How does a protein grip a surface built largely from small side chains? This site, on a bacterial nuclear transport factor 2 family protein, offered a nanobody a helical face rich in alanine, charged residues scattered around it, and a strand with backbone groups available for hydrogen bonding. A binder had to cover the nonpolar parts while leaving the polar ones with partners. Every structure and every effect on binding described here was predicted by computation, not measured.

The target sequence was: MHTRISLMLAVGLLWATSAEAGWRAGTPQAAEAVQEPRIAAVLARAMAMDQAILAHDAAAFTGFFTEDAVVNNPFNKVARKADAERNMRTGLIDYTSLERTIDYAALRGAHEVVLMGEEVLTPVRKAKFAGKTVRRRITEVWTDVSGEWKLAIRQATIYAAD

The starting nanobody was: DVQLVESGGGLVQPGGSLRLSCAASGFTSSNVLMGWFRQAPGKEREFIGAINWSSGKTYYAVSEKGRFTISRDNSKNTLYLQMNSLRPEDTAVYYCAALEVTSRGGEFVLRFYWGQGTLVTVSS

Residues are numbered sequentially along each chain, not by an antibody scheme. Each step mutated the incumbent, meaning the best nanobody so far, and was compared with it.

## Step 1: Leu110Phe

Leu110, in the binder's CDR3 loop, made a backbone hydrogen bond with target Trp23 and lay against Trp23, Arg24, Ala25 and Val34. Phenylalanine there was inferior by the score. The ring reached target Leu43 and Ile102 as well, but binder Phe108 lost Thr27 and Pro28, suggesting that the added bulk disturbed the loop.

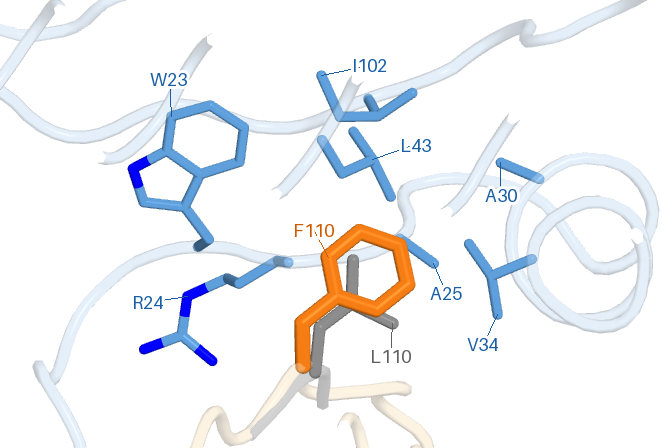
Leu110Phe is shown with the old side chain gray, the new one orange, and target residues including Trp23, Leu43 and Ile102 blue. In every panel, a dashed line is a polar contact in that particular model; the discussion ignores those that don't recur across predictions.

## Step 2: Phe108His/Leu110Phe

The same mutation was paired with one at CDR3's Phe108, which shared a backbone hydrogen bond with target Ala25 and covered Ala25, Thr27, Pro28 and Ala31. By the score, the pair was far inferior. No reliable pose emerged, so contacts could not explain why.

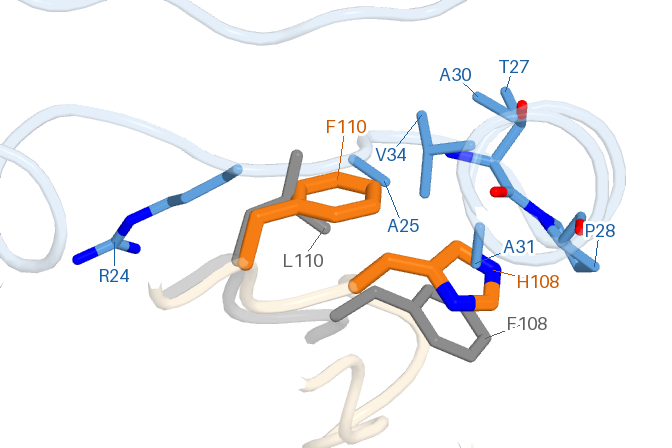
Phe108His/Leu110Phe is laid onto the earlier pose, beside target Ala25, Thr27, Pro28 and Val34.

## Step 3: Val101Asn

Val101 in CDR3 only grazed target Ala31, Val34 and Gln35. Asparagine proved far inferior by the score, and the complex could not be modelled with confidence. A polar amide may have been costly in this partly nonpolar spot.

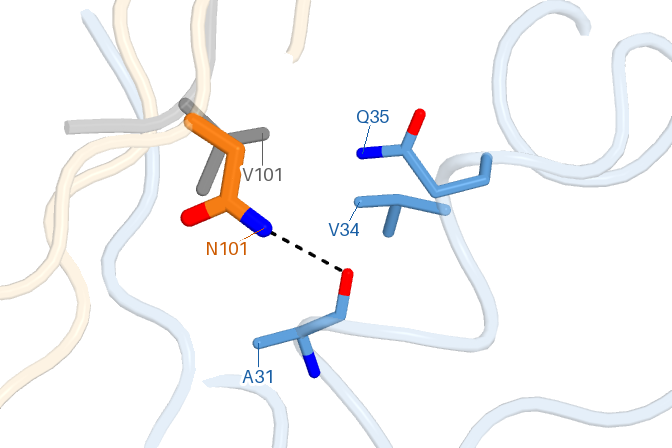
Val101Asn appears with target Ala31, Val34 and Gln35.

## Step 4: Asn52Gln/Leu110Phe

This step lengthened CDR2's Asn52, which brushed target Gln35, and again replaced Leu110 beside the target strand. The score rated the variant inferior. Its placement was uncertain, and the glutamine's own effect was not isolated.

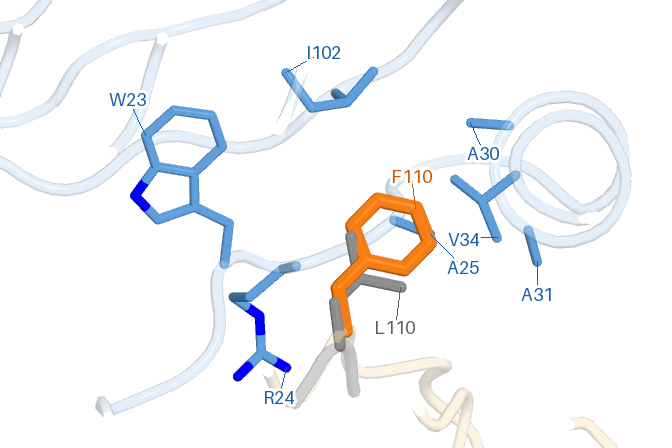
Leu110Phe is drawn near target Trp23, Arg24, Ala25 and Val34.

## Step 5: Leu110Ile

Leu110, resting on the target strand and Val34, was exchanged for its isomer. The variant was superior by the score and became the incumbent. Isoleucine kept the same partners, while binder Phe112 gained a backbone hydrogen bond with target Glu20 and the backbone of binder Asn31 bonded to Gln35. Binder Leu99 lost Val34. Branching close to the backbone plausibly favored the extended shape needed for strand pairing.

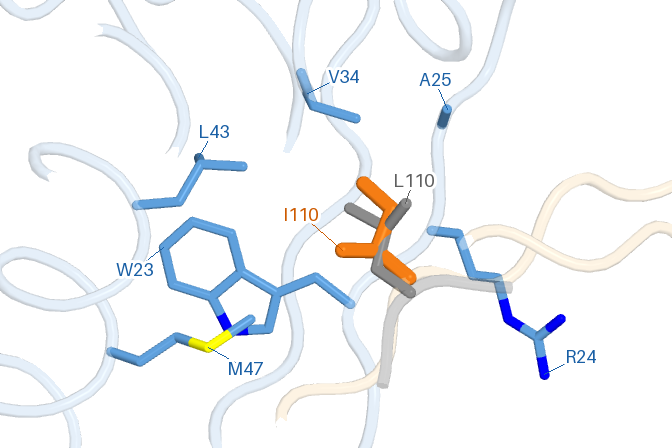
Leu110Ile is seen with target Trp23, Arg24, Ala25 and Val34.

## Step 6: Phe112Leu

The ring of CDR3's Phe112 sat on target Leu43, Ala44 and Met47. Leucine came out superior by the score and was carried forward with Ile110. It retained Ala44, Met47 and the Glu20 bond, and the side chain of binder Asn31 now hydrogen-bonded to target Gln35 and the Ala31 backbone. A smaller nonpolar group may have settled more easily against the helix.

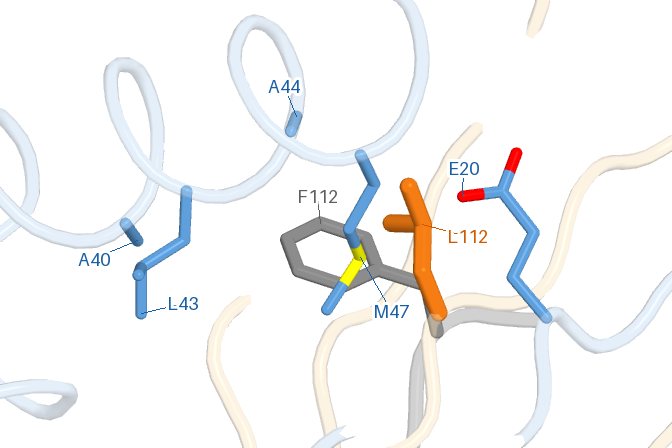
Phe112Leu is shown beside target Glu20, Leu43, Ala44 and Met47.

## Step 7: Ser30Thr

Ser30 in CDR1 had no lasting contact with the target. Threonine was about level by the score, so the incumbent stayed. It found no steady partner either, which probably explained the indifference.

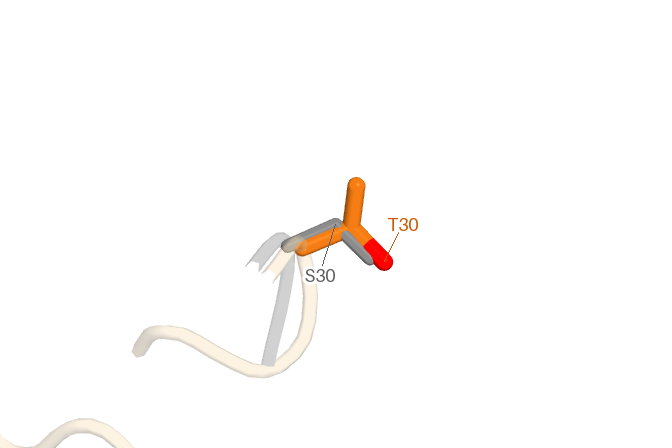
Ser30Thr appears with no target residue close enough to draw.

## Step 8: Tyr59Lys

Tyr59 in CDR2 leaned on target Pro37 and Arg38 and hydrogen-bonded to Asp144. With lysine, the design was far inferior by the score and had no dependable pose. Losing the ring against proline, and bringing a positive charge near Arg38, probably outweighed any attraction to Asp144.

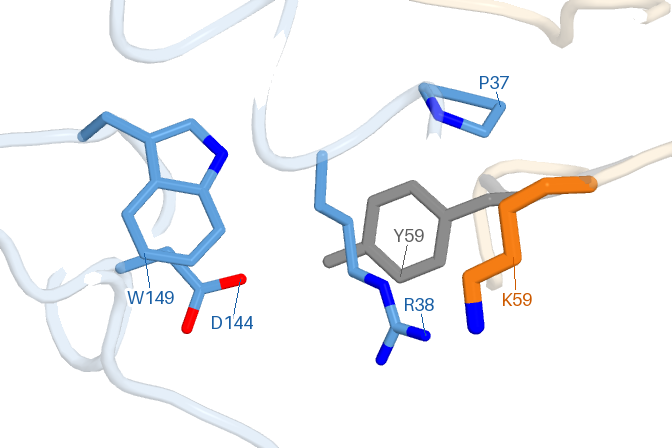
Tyr59Lys is drawn with target Pro37, Arg38, Asp144 and Trp149.

## Step 9: Asn31Arg/Leu33Val

In CDR1, Asn31 hydrogen-bonded to target Gln35 and the Ala31 backbone, while Leu33 touched Gln35, Pro37 and Ala40. Changing both gave a design far superior by the score, and both mutations joined the incumbent.

Arg31 lay along Gln35 without those hydrogen bonds, and Val33 kept leucine's partners. The backbone of binder Val32 now bonded to Gln35 and binder Asn52 met Pro37, although binder Glu44 lost its salt bridge to Arg45 and Val101 left target Val34. The shorter valine may have let the loops sit closer, but neither mutation could be credited alone.

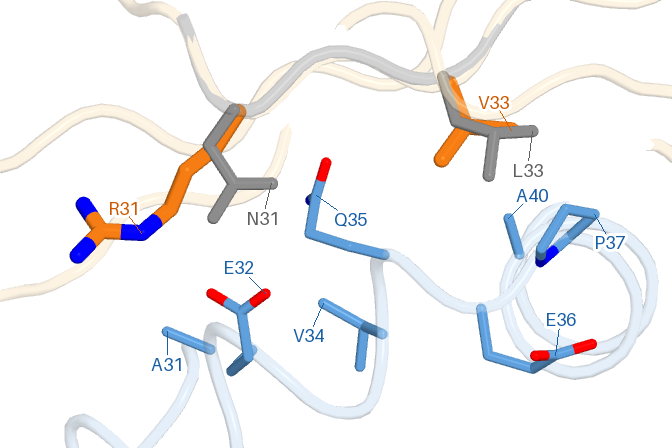
Asn31Arg/Leu33Val is shown with target Ala31, Gln35, Pro37 and Ala40.

## Step 10: Val33Met

Binder Val33, against target Gln35, Pro37 and Ala40, gave way to a longer, flexible side chain. The result was inferior by the score. Methionine touched the same residues, but binder Asn52 lost Pro37, as though the extra length held CDR2 away.

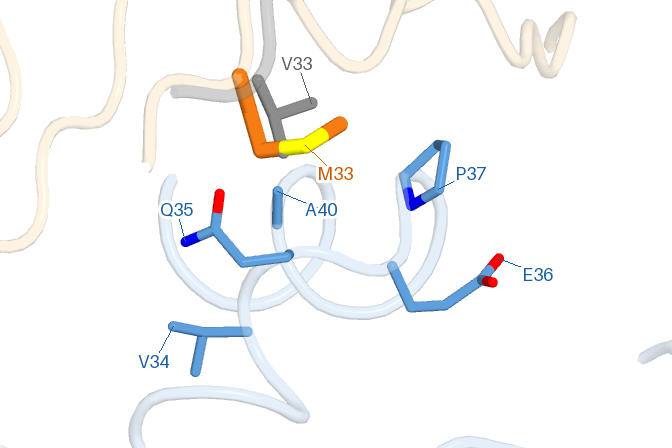
Val33Met appears beside target Gln35, Pro37 and Ala40.

## Step 11: Ile110Tyr/Leu112Ala

Binder Ile110 contacted the target strand and Leu43, and Leu112 covered target Ala44 and Met47. Enlarging the first while trimming the second was inferior by the score. Tyrosine added Val34, Met47, Ile102 and a hydrogen bond to the Ala30 backbone, but alanine scarcely reached the target, and binder Arg31 and Val32 lost their hold on Gln35. Those losses apparently outweighed the gains, though either mutation could have been responsible.

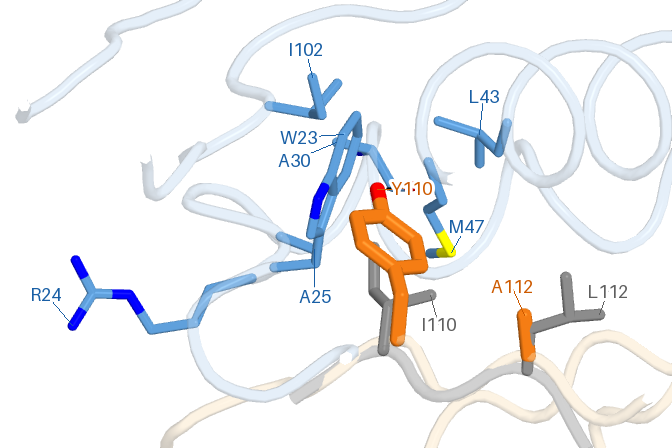
Ile110Tyr/Leu112Ala is drawn with target Trp23, Ala30, Leu43, Met47 and Ile102.

## Step 12: Val33Thr

This mutation swapped a methyl for a hydroxyl where binder Val33 met target Gln35, Pro37 and Ala40. The score was essentially unchanged, and valine stayed. Threonine touched Ala40 and hydrogen-bonded to the Gln35 backbone, perhaps trading some packing for a polar bond within a similar shape.

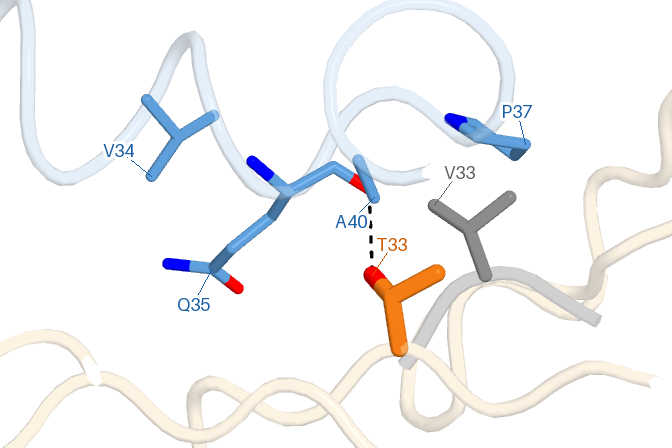
Val33Thr is seen near target Val34, Gln35, Pro37 and Ala40.

## Step 13: Phe108Asp

Binder Phe108, spread over target Ala25, Thr27, Pro28 and Ala31, became a small acid. The variant roughly tied by the score and was not kept. Aspartate preserved the Ala31 contact and the backbone bond with Ala25, while binder Ile110 regained Val34. The backbone seemed to matter more here than the ring.

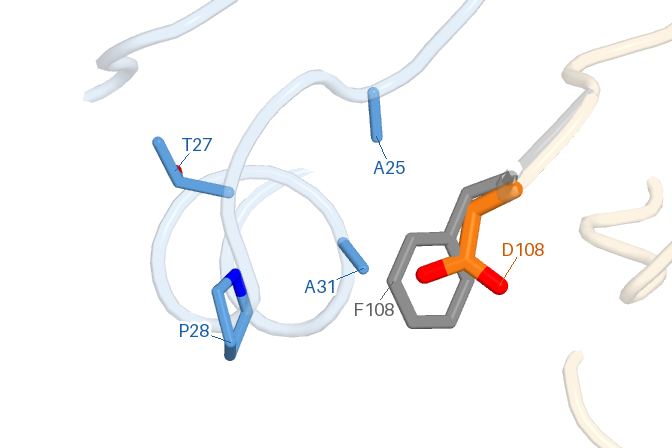
Phe108Asp is shown with target Ala25, Thr27, Pro28 and Ala31.

## Step 14: Leu99Tyr/Leu112Glu

These CDR3 leucines faced a target helix, Leu99 at Ala40 and Leu43, and Leu112 at Ala44 and Met47. By the score, their replacements were far inferior. The pose shifted: Tyr99 lay on Leu43, Ala44 and Met47, Glu112 kept only Met47, and binder Val33 lost Pro37. Extra bulk, a charge on a nonpolar patch, or both were likely causes.

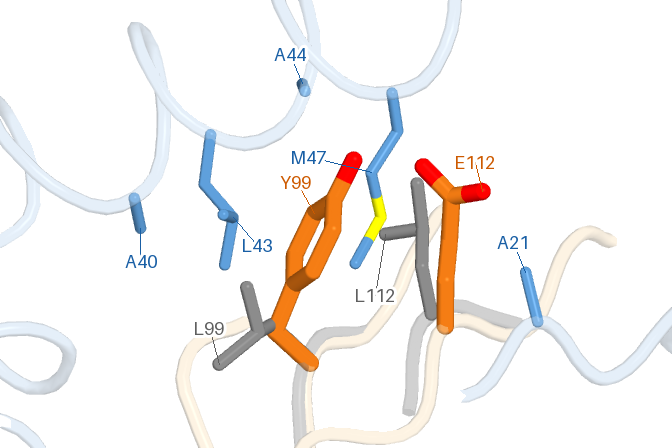
Leu99Tyr/Leu112Glu appears with the old binder laid onto the new pose, near target Ala40, Leu43, Ala44 and Met47.

## Step 15: Ile110Lys

Binder Ile110, touching target Trp23, Arg24, Ala25 and Leu43, received a positive charge. This was far inferior by the score, and no trustworthy pose resulted. Partly burying lysine among nonpolar groups, close to Arg24, was probably unfavorable.

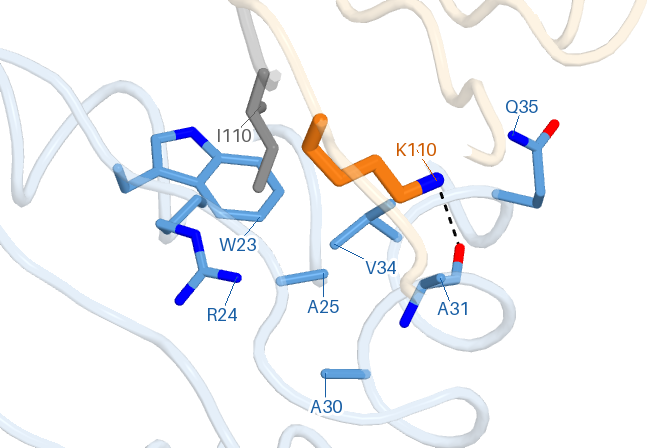
Ile110Lys is drawn beside target Trp23, Arg24, Ala25 and Val34.

## Step 16: Phe108Leu

Leucine replaced the binder's ring over target Ala25, Thr27, Pro28 and Ala31. The score hardly distinguished the two, so the incumbent stood. Leu108 touched only Ala25 but kept its backbone bond there, again suggesting that the ring was dispensable.

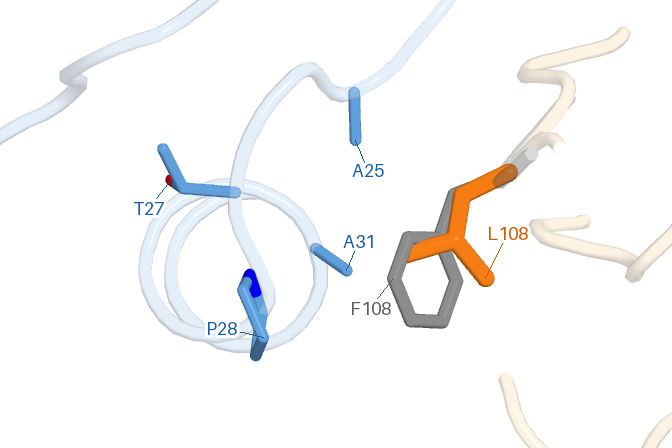
Phe108Leu is shown near target Ala25, Thr27, Pro28 and Ala31.

The best design was that of step 9, carrying Asn31Arg/Leu33Val/Leu110Ile/Phe112Leu. It was far superior to the start by the score, and its interface was predicted with confidence.

Its sequence was: DVQLVESGGGLVQPGGSLRLSCAASGFTSSRVVMGWFRQAPGKEREFIGAINWSSGKTYYAVSEKGRFTISRDNSKNTLYLQMNSLRPEDTAVYYCAALEVTSRGGEFVIRLYWGQGTLVTVSS

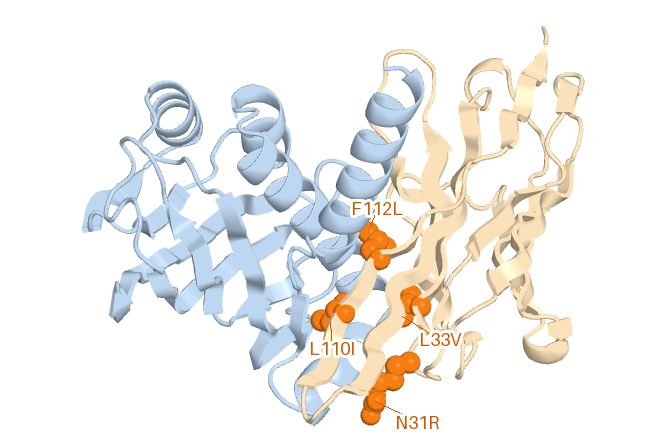
The whole final complex is shown with the target pale blue, the binder pale orange, and side chains that differ from the start as orange spheres.

What did this target want? In CDR3, the predictions favored medium-sized aliphatic side chains: Ile110 along the target strand, and Leu112, alongside Leu99, on the helix from Ala40 to Met47. Binder positions 108 and 110 paired with that strand through their backbones, and 108 tolerated aspartate or leucine. In CDR1, they favored a small branched residue at 33, valine or threonine, in company with Arg31 against target Gln35. Binder Tyr59 and Val101 were best retained. The modelled salt bridges from binder Lys57 to Glu36 and binder Glu107 to Arg24 went untested.

The predictions argued against lysine at 59 or 110, asparagine at 101, a long side chain at 33 and an aromatic ring at 110. Tyrosine at 99 and alanine or glutamate at 112 were suspect, though tried only in pairs. Overall, they favored compact side chains that let neighboring loops stay on the target over larger ones that reached more of it themselves.